Q: A methionine sits on a helix at this site on urease subunit gamma from Yersinia rohdei, the target of a 93-residue minibinder.

The target sequence is: MQLTPREVEKLMIYTLSDVAFKRKARGLKLNYPEAVSIITVTALEGARDGKSLEDVMKEASKVLTKDDVMEGVADLIPNVQVEAIFTDGSRLVTVHDPIK

The binder starts as: SDLEEYYKILFTIAKFAVIMGGKFSEEDEEAFEEAERAVEEFERNGGSPELERKARRLLIKAARILLRIAKKIKSPIMQAIAESLLDLLEEEQ

Here is the predicted structure of the unmutated complex.
Amino acid sequence: MQLTPREVEKLMIYTLSDVAFKRKARGLKLNYPEAVSIITVTALEGARDGKSLEDVMKEASKVLTKDDVMEGVADLIPNVQVEAIFTDGSRLVTVHDPIK
Amino acid sequence: SDLEEYYKILFTIAKFAVIMGGKFSEEDEEAFEEAERAVEEFERNGGSPELERKARRLLIKAARILLRIAKKIKSPIMQAIAESLLDLLEEEQ
Repeated sequence: MQLTPREVEKLMIYTLSDVAFKRKARGLKLNYPEAVSIITVTALEGARDGKSLEDVMKEASKVLTKDDVMEGVADLIPNVQVEAIFTDGSRLVTVHDPIK
Repeated sequence: SDLEEYYKILFTIAKFAVIMGGKFSEEDEEAFEEAERAVEEFERNGGSPELERKARRLLIKAARILLRIAKKIKSPIMQAIAESLLDLLEEEQ
């Protein structure tokens, strides 16, 4: 079975989040793509866990604070949008102002 | 160990690079194999500082190869992964 490039890119987002969580656990500041990957994966995994859209959005907006990211990164991320699979189907998750 | 996790990530992304049309030369492949052997030797022998330094150096070499290929196939996410791993590997020296 061959993965499409789109499927590979989605898997790479998960891979980047794994690296980003390692940095966060060590107290290192996250750059823009690292921060986006963590927020994105938090939403994707929350949906797969059976959480409601509302709960997924709430949790994804709490996973990072301004102290977790490099200066200016929070301002570069006014929102994160990801299509996630919920128990009732595929839905667009929009996490507004996810880093406070 | 962290080094074993870094190698596993690098190897996984290298496989994705091939799927996306990335080209690894024989020398590139040898570099990844050399990094793998160095990490295995480090793990087997209790993690001596000399073996750690060798494994880290070879992992940095492999990550730079991946970064070059990620740029060539124009994959921003793969570039980000390679750069993040390089930061971790070089920060701990």

How do they meet?

A: Every structure and binding effect here is computed rather than measured. Binder helices 1 and 4 cover that methionine, Met12, and nearby hydrophobic target residues, while binder glutamates pair with target Lys22 and Arg26. Each trial makes substitutions in the baseline, the best binder so far.

Q: Does K72E improve affinity for the target?

A: No, predicted affinity is steady, and the baseline stays. Neither side chain at this helix 3 position makes lasting target contact, which may explain why reversing the charge matters little. Elsewhere, binder Glu91 gains a salt bridge to target Arg23, and binder Glu5 stops resting against target Lys22.

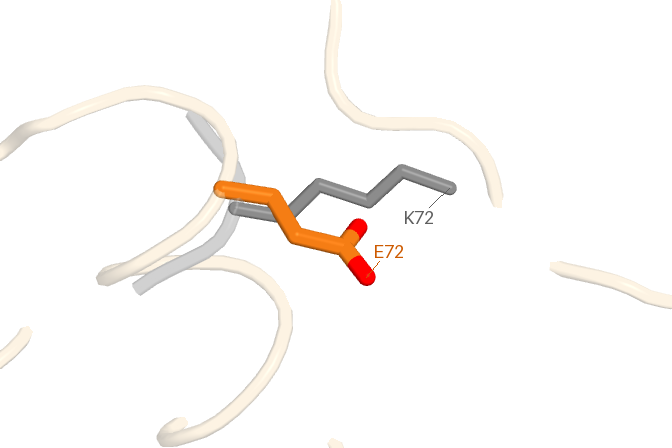
K72E is shown with the old side chain gray and the new orange; target residues, blue in close-ups, are too distant to appear. Each close-up shows one of several predicted models, with close polar atoms joined by dashes; some don't hold up in repeat predictions, and the text doesn't count them.

Q: Which direction does binding move with F16E+I77G?

A: Sharply downward in the prediction, with no reliable placement of the binder. Its Phe16, on helix 1, had covered target Val8, Leu11 and Met12, and its Ile77, on helix 4, target Met12, Ile13 and Leu16. Adding charge and removing a side chain could each spoil this hydrophobic fit.

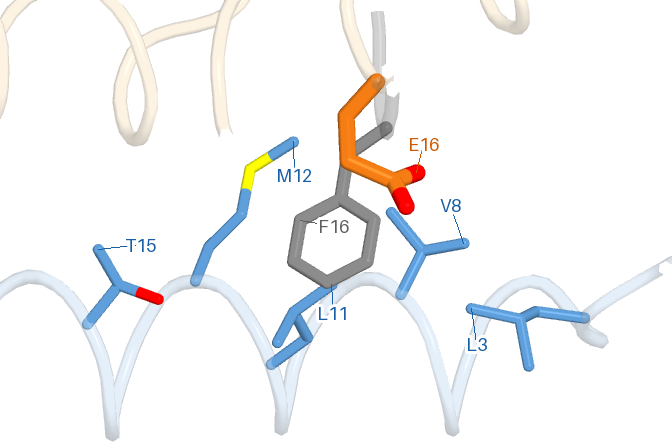
F16E is shown with target Val8, Leu11 and Met12.

Q: Does I9V+I77E give better affinity than the baseline has?

A: No, far poorer predicted affinity, and no convincing complex. Binder Ile9, on helix 1, only grazed target Thr15, Val19 and Lys22, so the likelier cause is the charge of Glu77 in a hydrophobic patch.

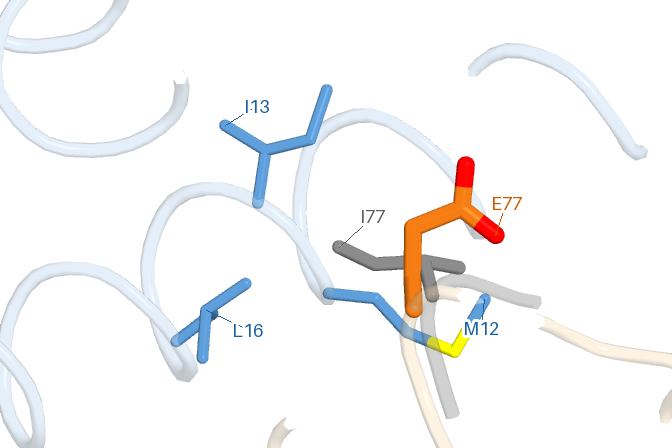
I77E is shown with target Met12, Ile13 and Leu16.

Q: I only have budget for improvements. Does E5K+I19T qualify?

A: It doesn't; predicted binding goes down. On helix 1, Lys5 gives up the salt bridge to target Lys22 and merely brushes that like-charged residue. The smaller, more polar Thr19 loses isoleucine's contact with target Val8, which binder Met20 also leaves. New contacts from binder Leu88 to target Arg26 and binder Glu91 to target Leu28 apparently don't compensate.

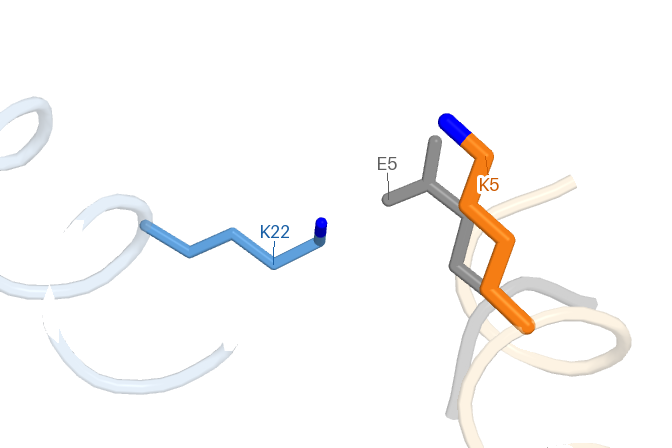
E5K is shown beside target Lys22.

Q: How does I19F+L88Y compare with the baseline?

A: It falls far short in the model, which finds no dependable binding arrangement. Binder Ile19 had touched target Val8, and Leu88, on binder helix 4, had lain against target Arg23. Either aromatic replacement may be too bulky.

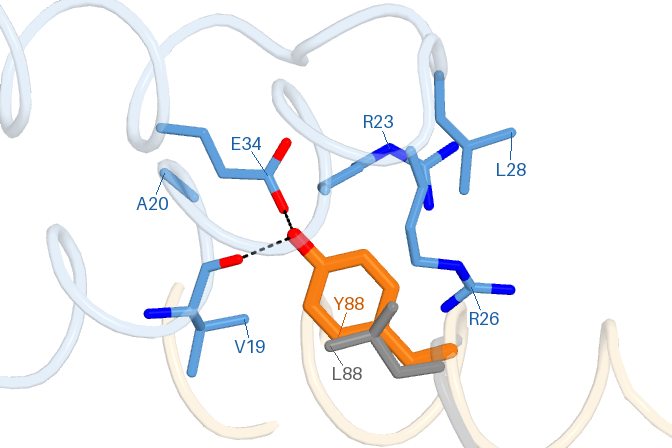
L88Y is shown with target Val19, Arg23, Arg26 and Leu28.

Q: In the model, does E5K+A80G tighten or loosen the complex?

A: It loosens it greatly, leaving the binder's position uncertain. Target Lys22 again loses its acidic partner, and glycine removes the methyl group that binder Ala80 set against target Pro33. Glycine may also destabilize helix 4, though the two substitutions' effects aren't separated.

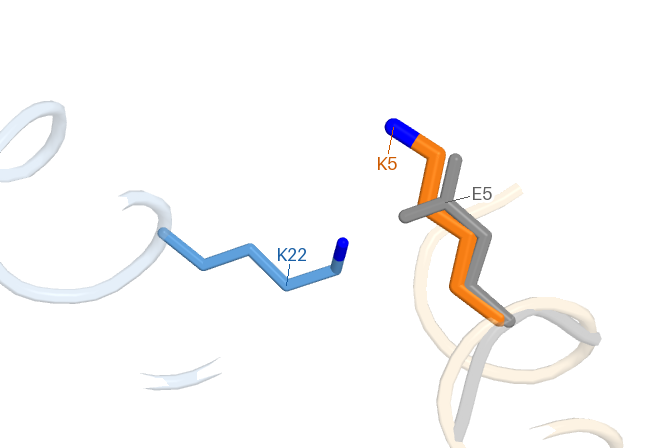
E5K is shown near target Lys22, with the variant laid onto the earlier design's pose.

Q: Does Y6F+F16H improve affinity?

A: No, predicted affinity drops steeply, and no trustworthy complex emerges. Tyr6, on binder helix 1, only skimmed target Arg26. Suspicion therefore falls more on the polar histidine replacing Phe16 against target Val8, Leu11 and Met12.

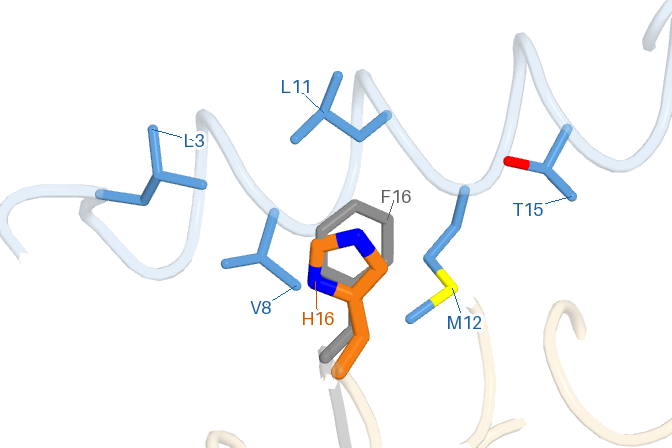
F16H is shown with target Val8, Leu11 and Met12.

Q: Which way does binding move with E92T?

A: Nowhere; the prediction stays flat, so the starting design remains the baseline. This binder loop residue loses its salt bridge to target Arg26, suggesting that the pair adds little, as is common where water competes for the charges.

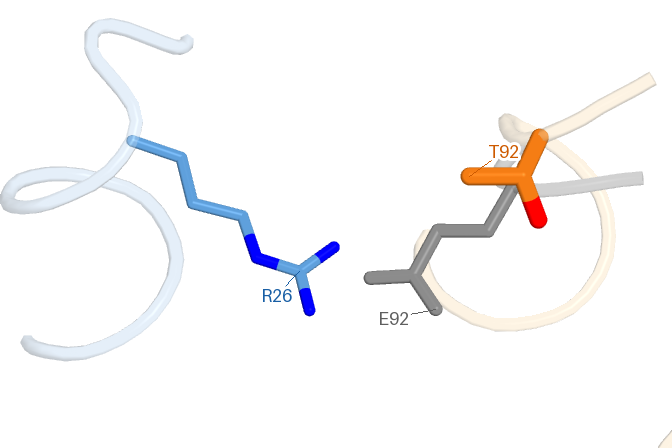
E92T is shown beside target Arg26.

Q: Does I9T give better affinity than the baseline has?

A: No, about equal predicted affinity, and it isn't kept. Like isoleucine, binder Thr9 grazes target Thr15 and Val19, though it no longer reaches Lys22. This tolerance strengthens the suspicion that Glu77 was the trouble in I9V+I77E.

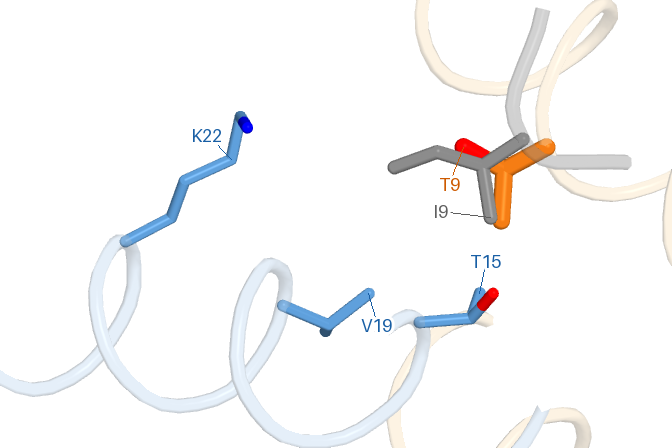
I9T is shown with target Thr15, Val19 and Lys22.

Q: Does F16E+I77F qualify as an improvement?

A: It doesn't; predicted binding goes far down, with no credible docking. Both original binder residues helped cover target Met12. Phenylalanine keeps position 77 hydrophobic, but the charge at 16 could explain the loss alone, so Phe77 can't be judged separately.

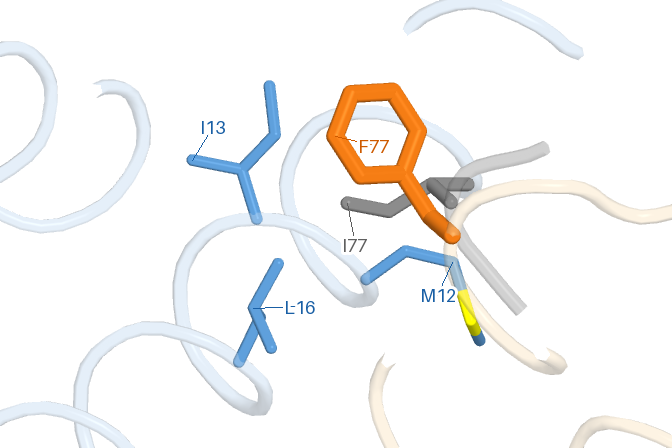
I77F is shown with target Met12, Ile13 and Leu16.

Q: How does I19Q compare with the baseline?

A: It outperforms it in predicted affinity and becomes the new baseline. Where isoleucine touched target Val8, Gln19 lies against target Gln2 and hydrogen-bonds to the backbone of Leu3. Glutamine's length and amide probably allow a bond that threonine and phenylalanine couldn't supply. Binder Phe16, Ser84 and Leu88 also gain contact with target Leu3, Val19 and Arg26, respectively, while binder Met20 eases away from target Val8 and Met12.

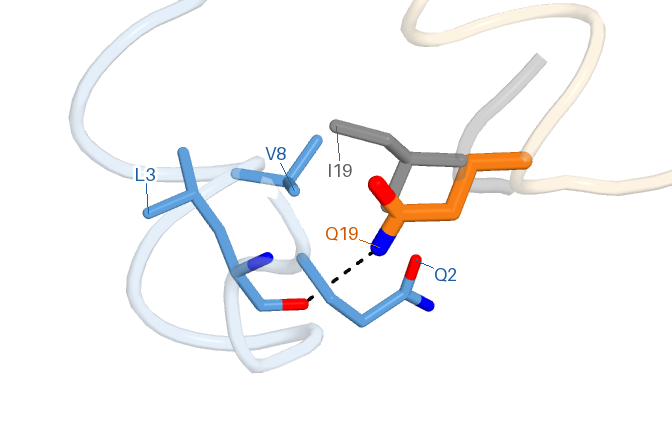
I19Q is shown with target Gln2, Leu3 and Val8.

Q: Does E92Y tighten or loosen the complex?

A: Neither; modelled binding is about unchanged, and Glu92 stays. Tyrosine gives up both packing and the salt bridge with target Arg26, while binder Ile9 settles against target Thr15. Again, that bridge looks dispensable.

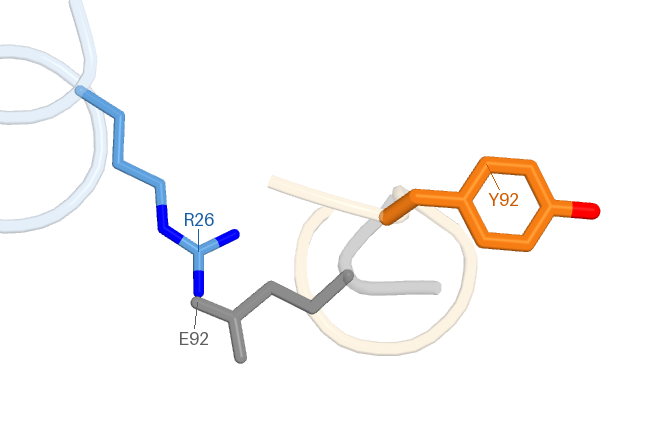
E92Y is shown beside target Arg26.

Q: Does I13L+E91K improve affinity?

A: Yes, predicted affinity improves, and both substitutions carry forward. On helix 1, Leu13 keeps isoleucine's contact with target Met12 but loses Thr15. On helix 4, Lys91 leans on target Leu28 just as glutamate did. Binder Ser84 also loses contact with target Val19. These contacts don't explain the gain, and neither substitution can claim it alone.

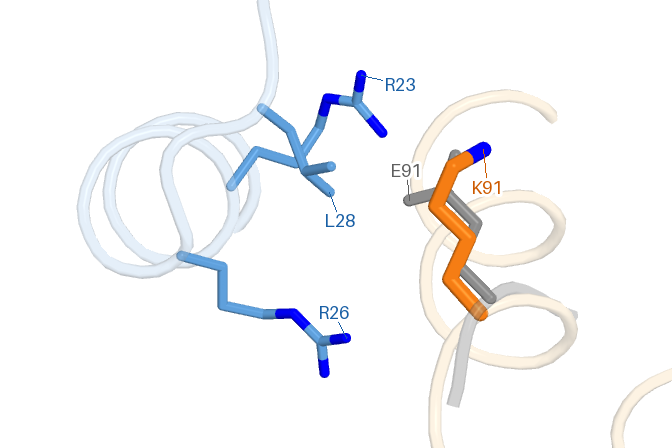
E91K is shown with target Arg23, Arg26 and Leu28.

Q: Which direction does binding move with P76I+K91A?

A: Downward in the prediction, so the baseline holds. Position 76, on binder helix 4, has no persistent target contact before or after, while Ala91 loses lysine's contact with target Leu28. The shorter reach may be responsible, though replacing proline could also alter the helix.

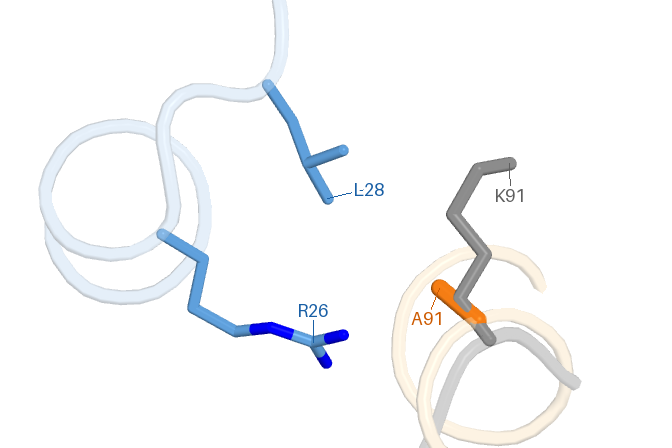
K91A is shown with target Arg26 and Leu28.

Q: Does F16V+I77L give better affinity than the baseline has?

A: Yes, better predicted affinity, and the pair joins the baseline. Binder Phe16 touched target Leu3, Val8, Leu11 and Met12; valine keeps only Val8. Binder Leu77 retains target Met12 and Ile13 but drops Leu16, and binder Leu13 leaves target Met12. Both replacements remain hydrophobic, which plausibly suits the patch, but the reduced contact doesn't explain the gain or reveal which one helps.

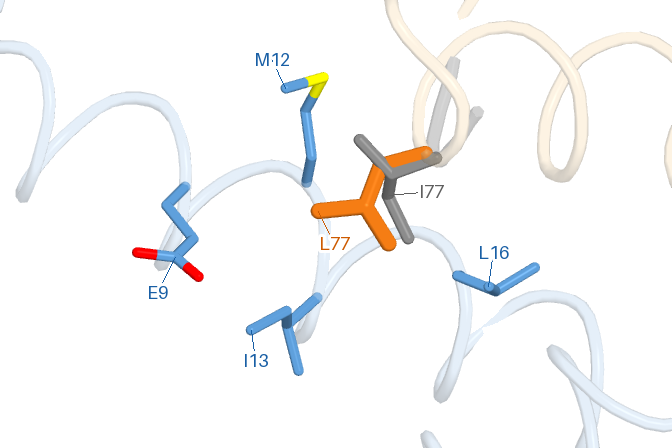
I77L is shown with target Glu9, Met12, Ile13 and Leu16.

Q: Does E90L earn a place in my budget?

A: It doesn't; predicted binding is flat, so Glu90 stays. Neither glutamate nor leucine at this helix 4 position consistently reaches the target, so the added hydrophobic surface presumably has nothing to cover.

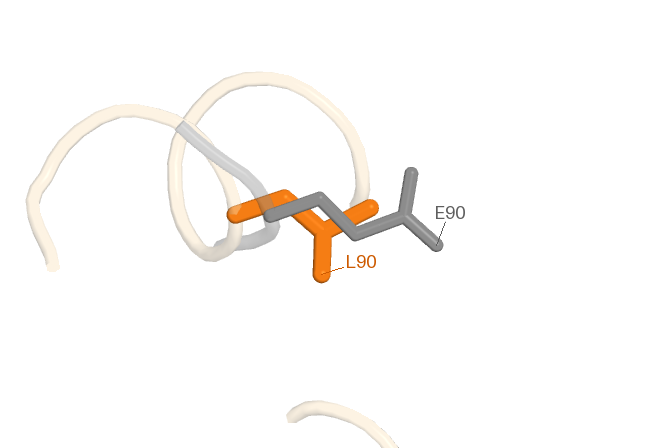
E90L is shown with no target residue near enough to draw.

Q: How does V16M+I81V compare with the baseline?

A: It falls far short in predicted affinity and is dropped. Binder Met16 trades valine's contact with target Val8 for Leu11 and Met12. On helix 4, Ile81 spanned target Met12, Thr15 and Leu16, whereas valine reaches only Leu16. Shortening it may leave a central gap, though the flexible methionine could share the blame.

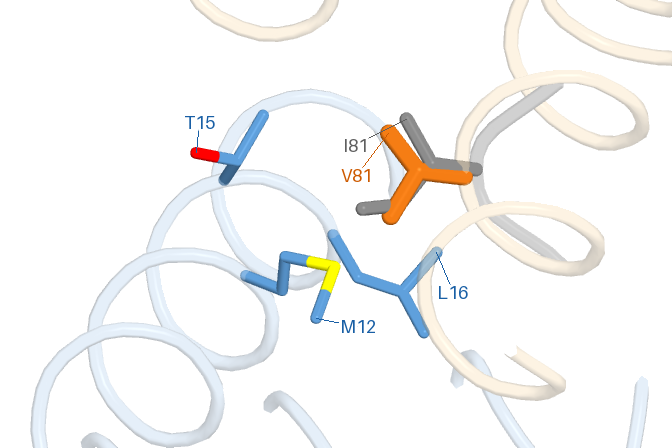
I81V is shown with target Met12, Thr15 and Leu16.

Q: In the model, does M20F+S84Y tighten or loosen the complex?

A: It loosens it severely, with no well-defined binding position. Met20, on binder helix 1, only brushed target Val8, but Ser84, on helix 4, sat against target Glu34 and hydrogen-bonded to it. Tyrosine may be too large to preserve that fit, and Phe20 may also interfere.

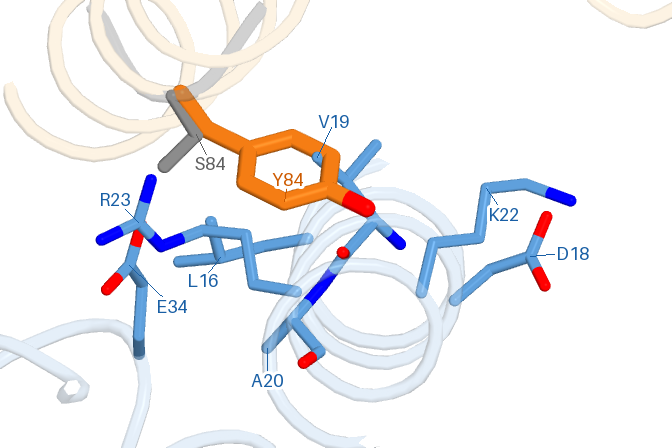
S84Y is shown near target Val19, Arg23 and Glu34, with the variant laid onto the earlier design's pose.

Q: Which design comes out best overall?

A: The one carrying I13L+F16V+I19Q+I77L+E91K, which has a confidently modelled interface and is predicted to bind far better than the start.

Its sequence is: SDLEEYYKILFTLAKVAVQMGGKFSEEDEEAFEEAERAVEEFERNGGSPELERKARRLLIKAARILLRIAKKIKSPLMQAIAESLLDLLEKEQ

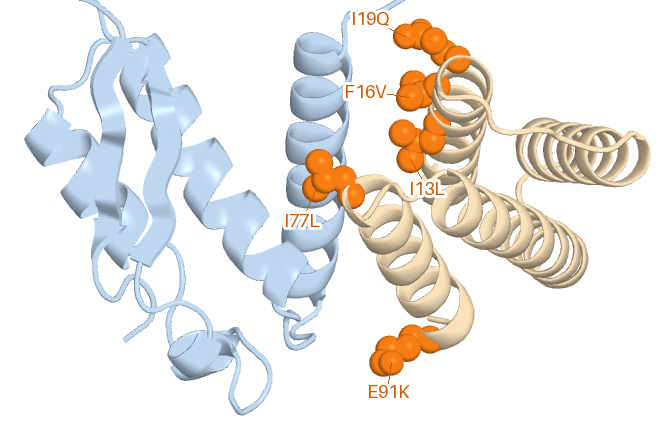
The final complex shows the target in pale blue and the binder in pale orange, with side chains that differ from the start as orange spheres.

Q: What does this target want from a binder?

A: The predictions favor hydrophobic cover around target Met12, supplied by binder Leu77, Met78 and Ile81. Beside them, the small Ala80 fits against target Leu16 and Pro33, while binder Val16 meets target Val8. Fit appears to matter more than bulk. Binder Val16 and Leu77 are supported only as a pair, as are Leu13 and Lys91.

Around that center, they favor glutamine at binder position 19 for the backbone of target Leu3, serine at 84 for target Glu34, leucine at 88 along target Arg23 and Arg26, and a long side chain at 91 reaching target Leu28. Binder Asp2, Glu5 and Asp87 form salt bridges with target Arg26, Lys22 and Arg23, respectively, though no trial isolates their value. Binder positions 9, 72, 90 and 92 tolerate the single substitutions tried.

The predictions disfavor variants with charged or polar residues at binder positions 16 or 77, glycine at 77 or 80, lysine at 5, shortened side chains at 81 or 91, or aromatic rings at 19, 20, 84 or 88. Each of those cautions rests on paired substitutions.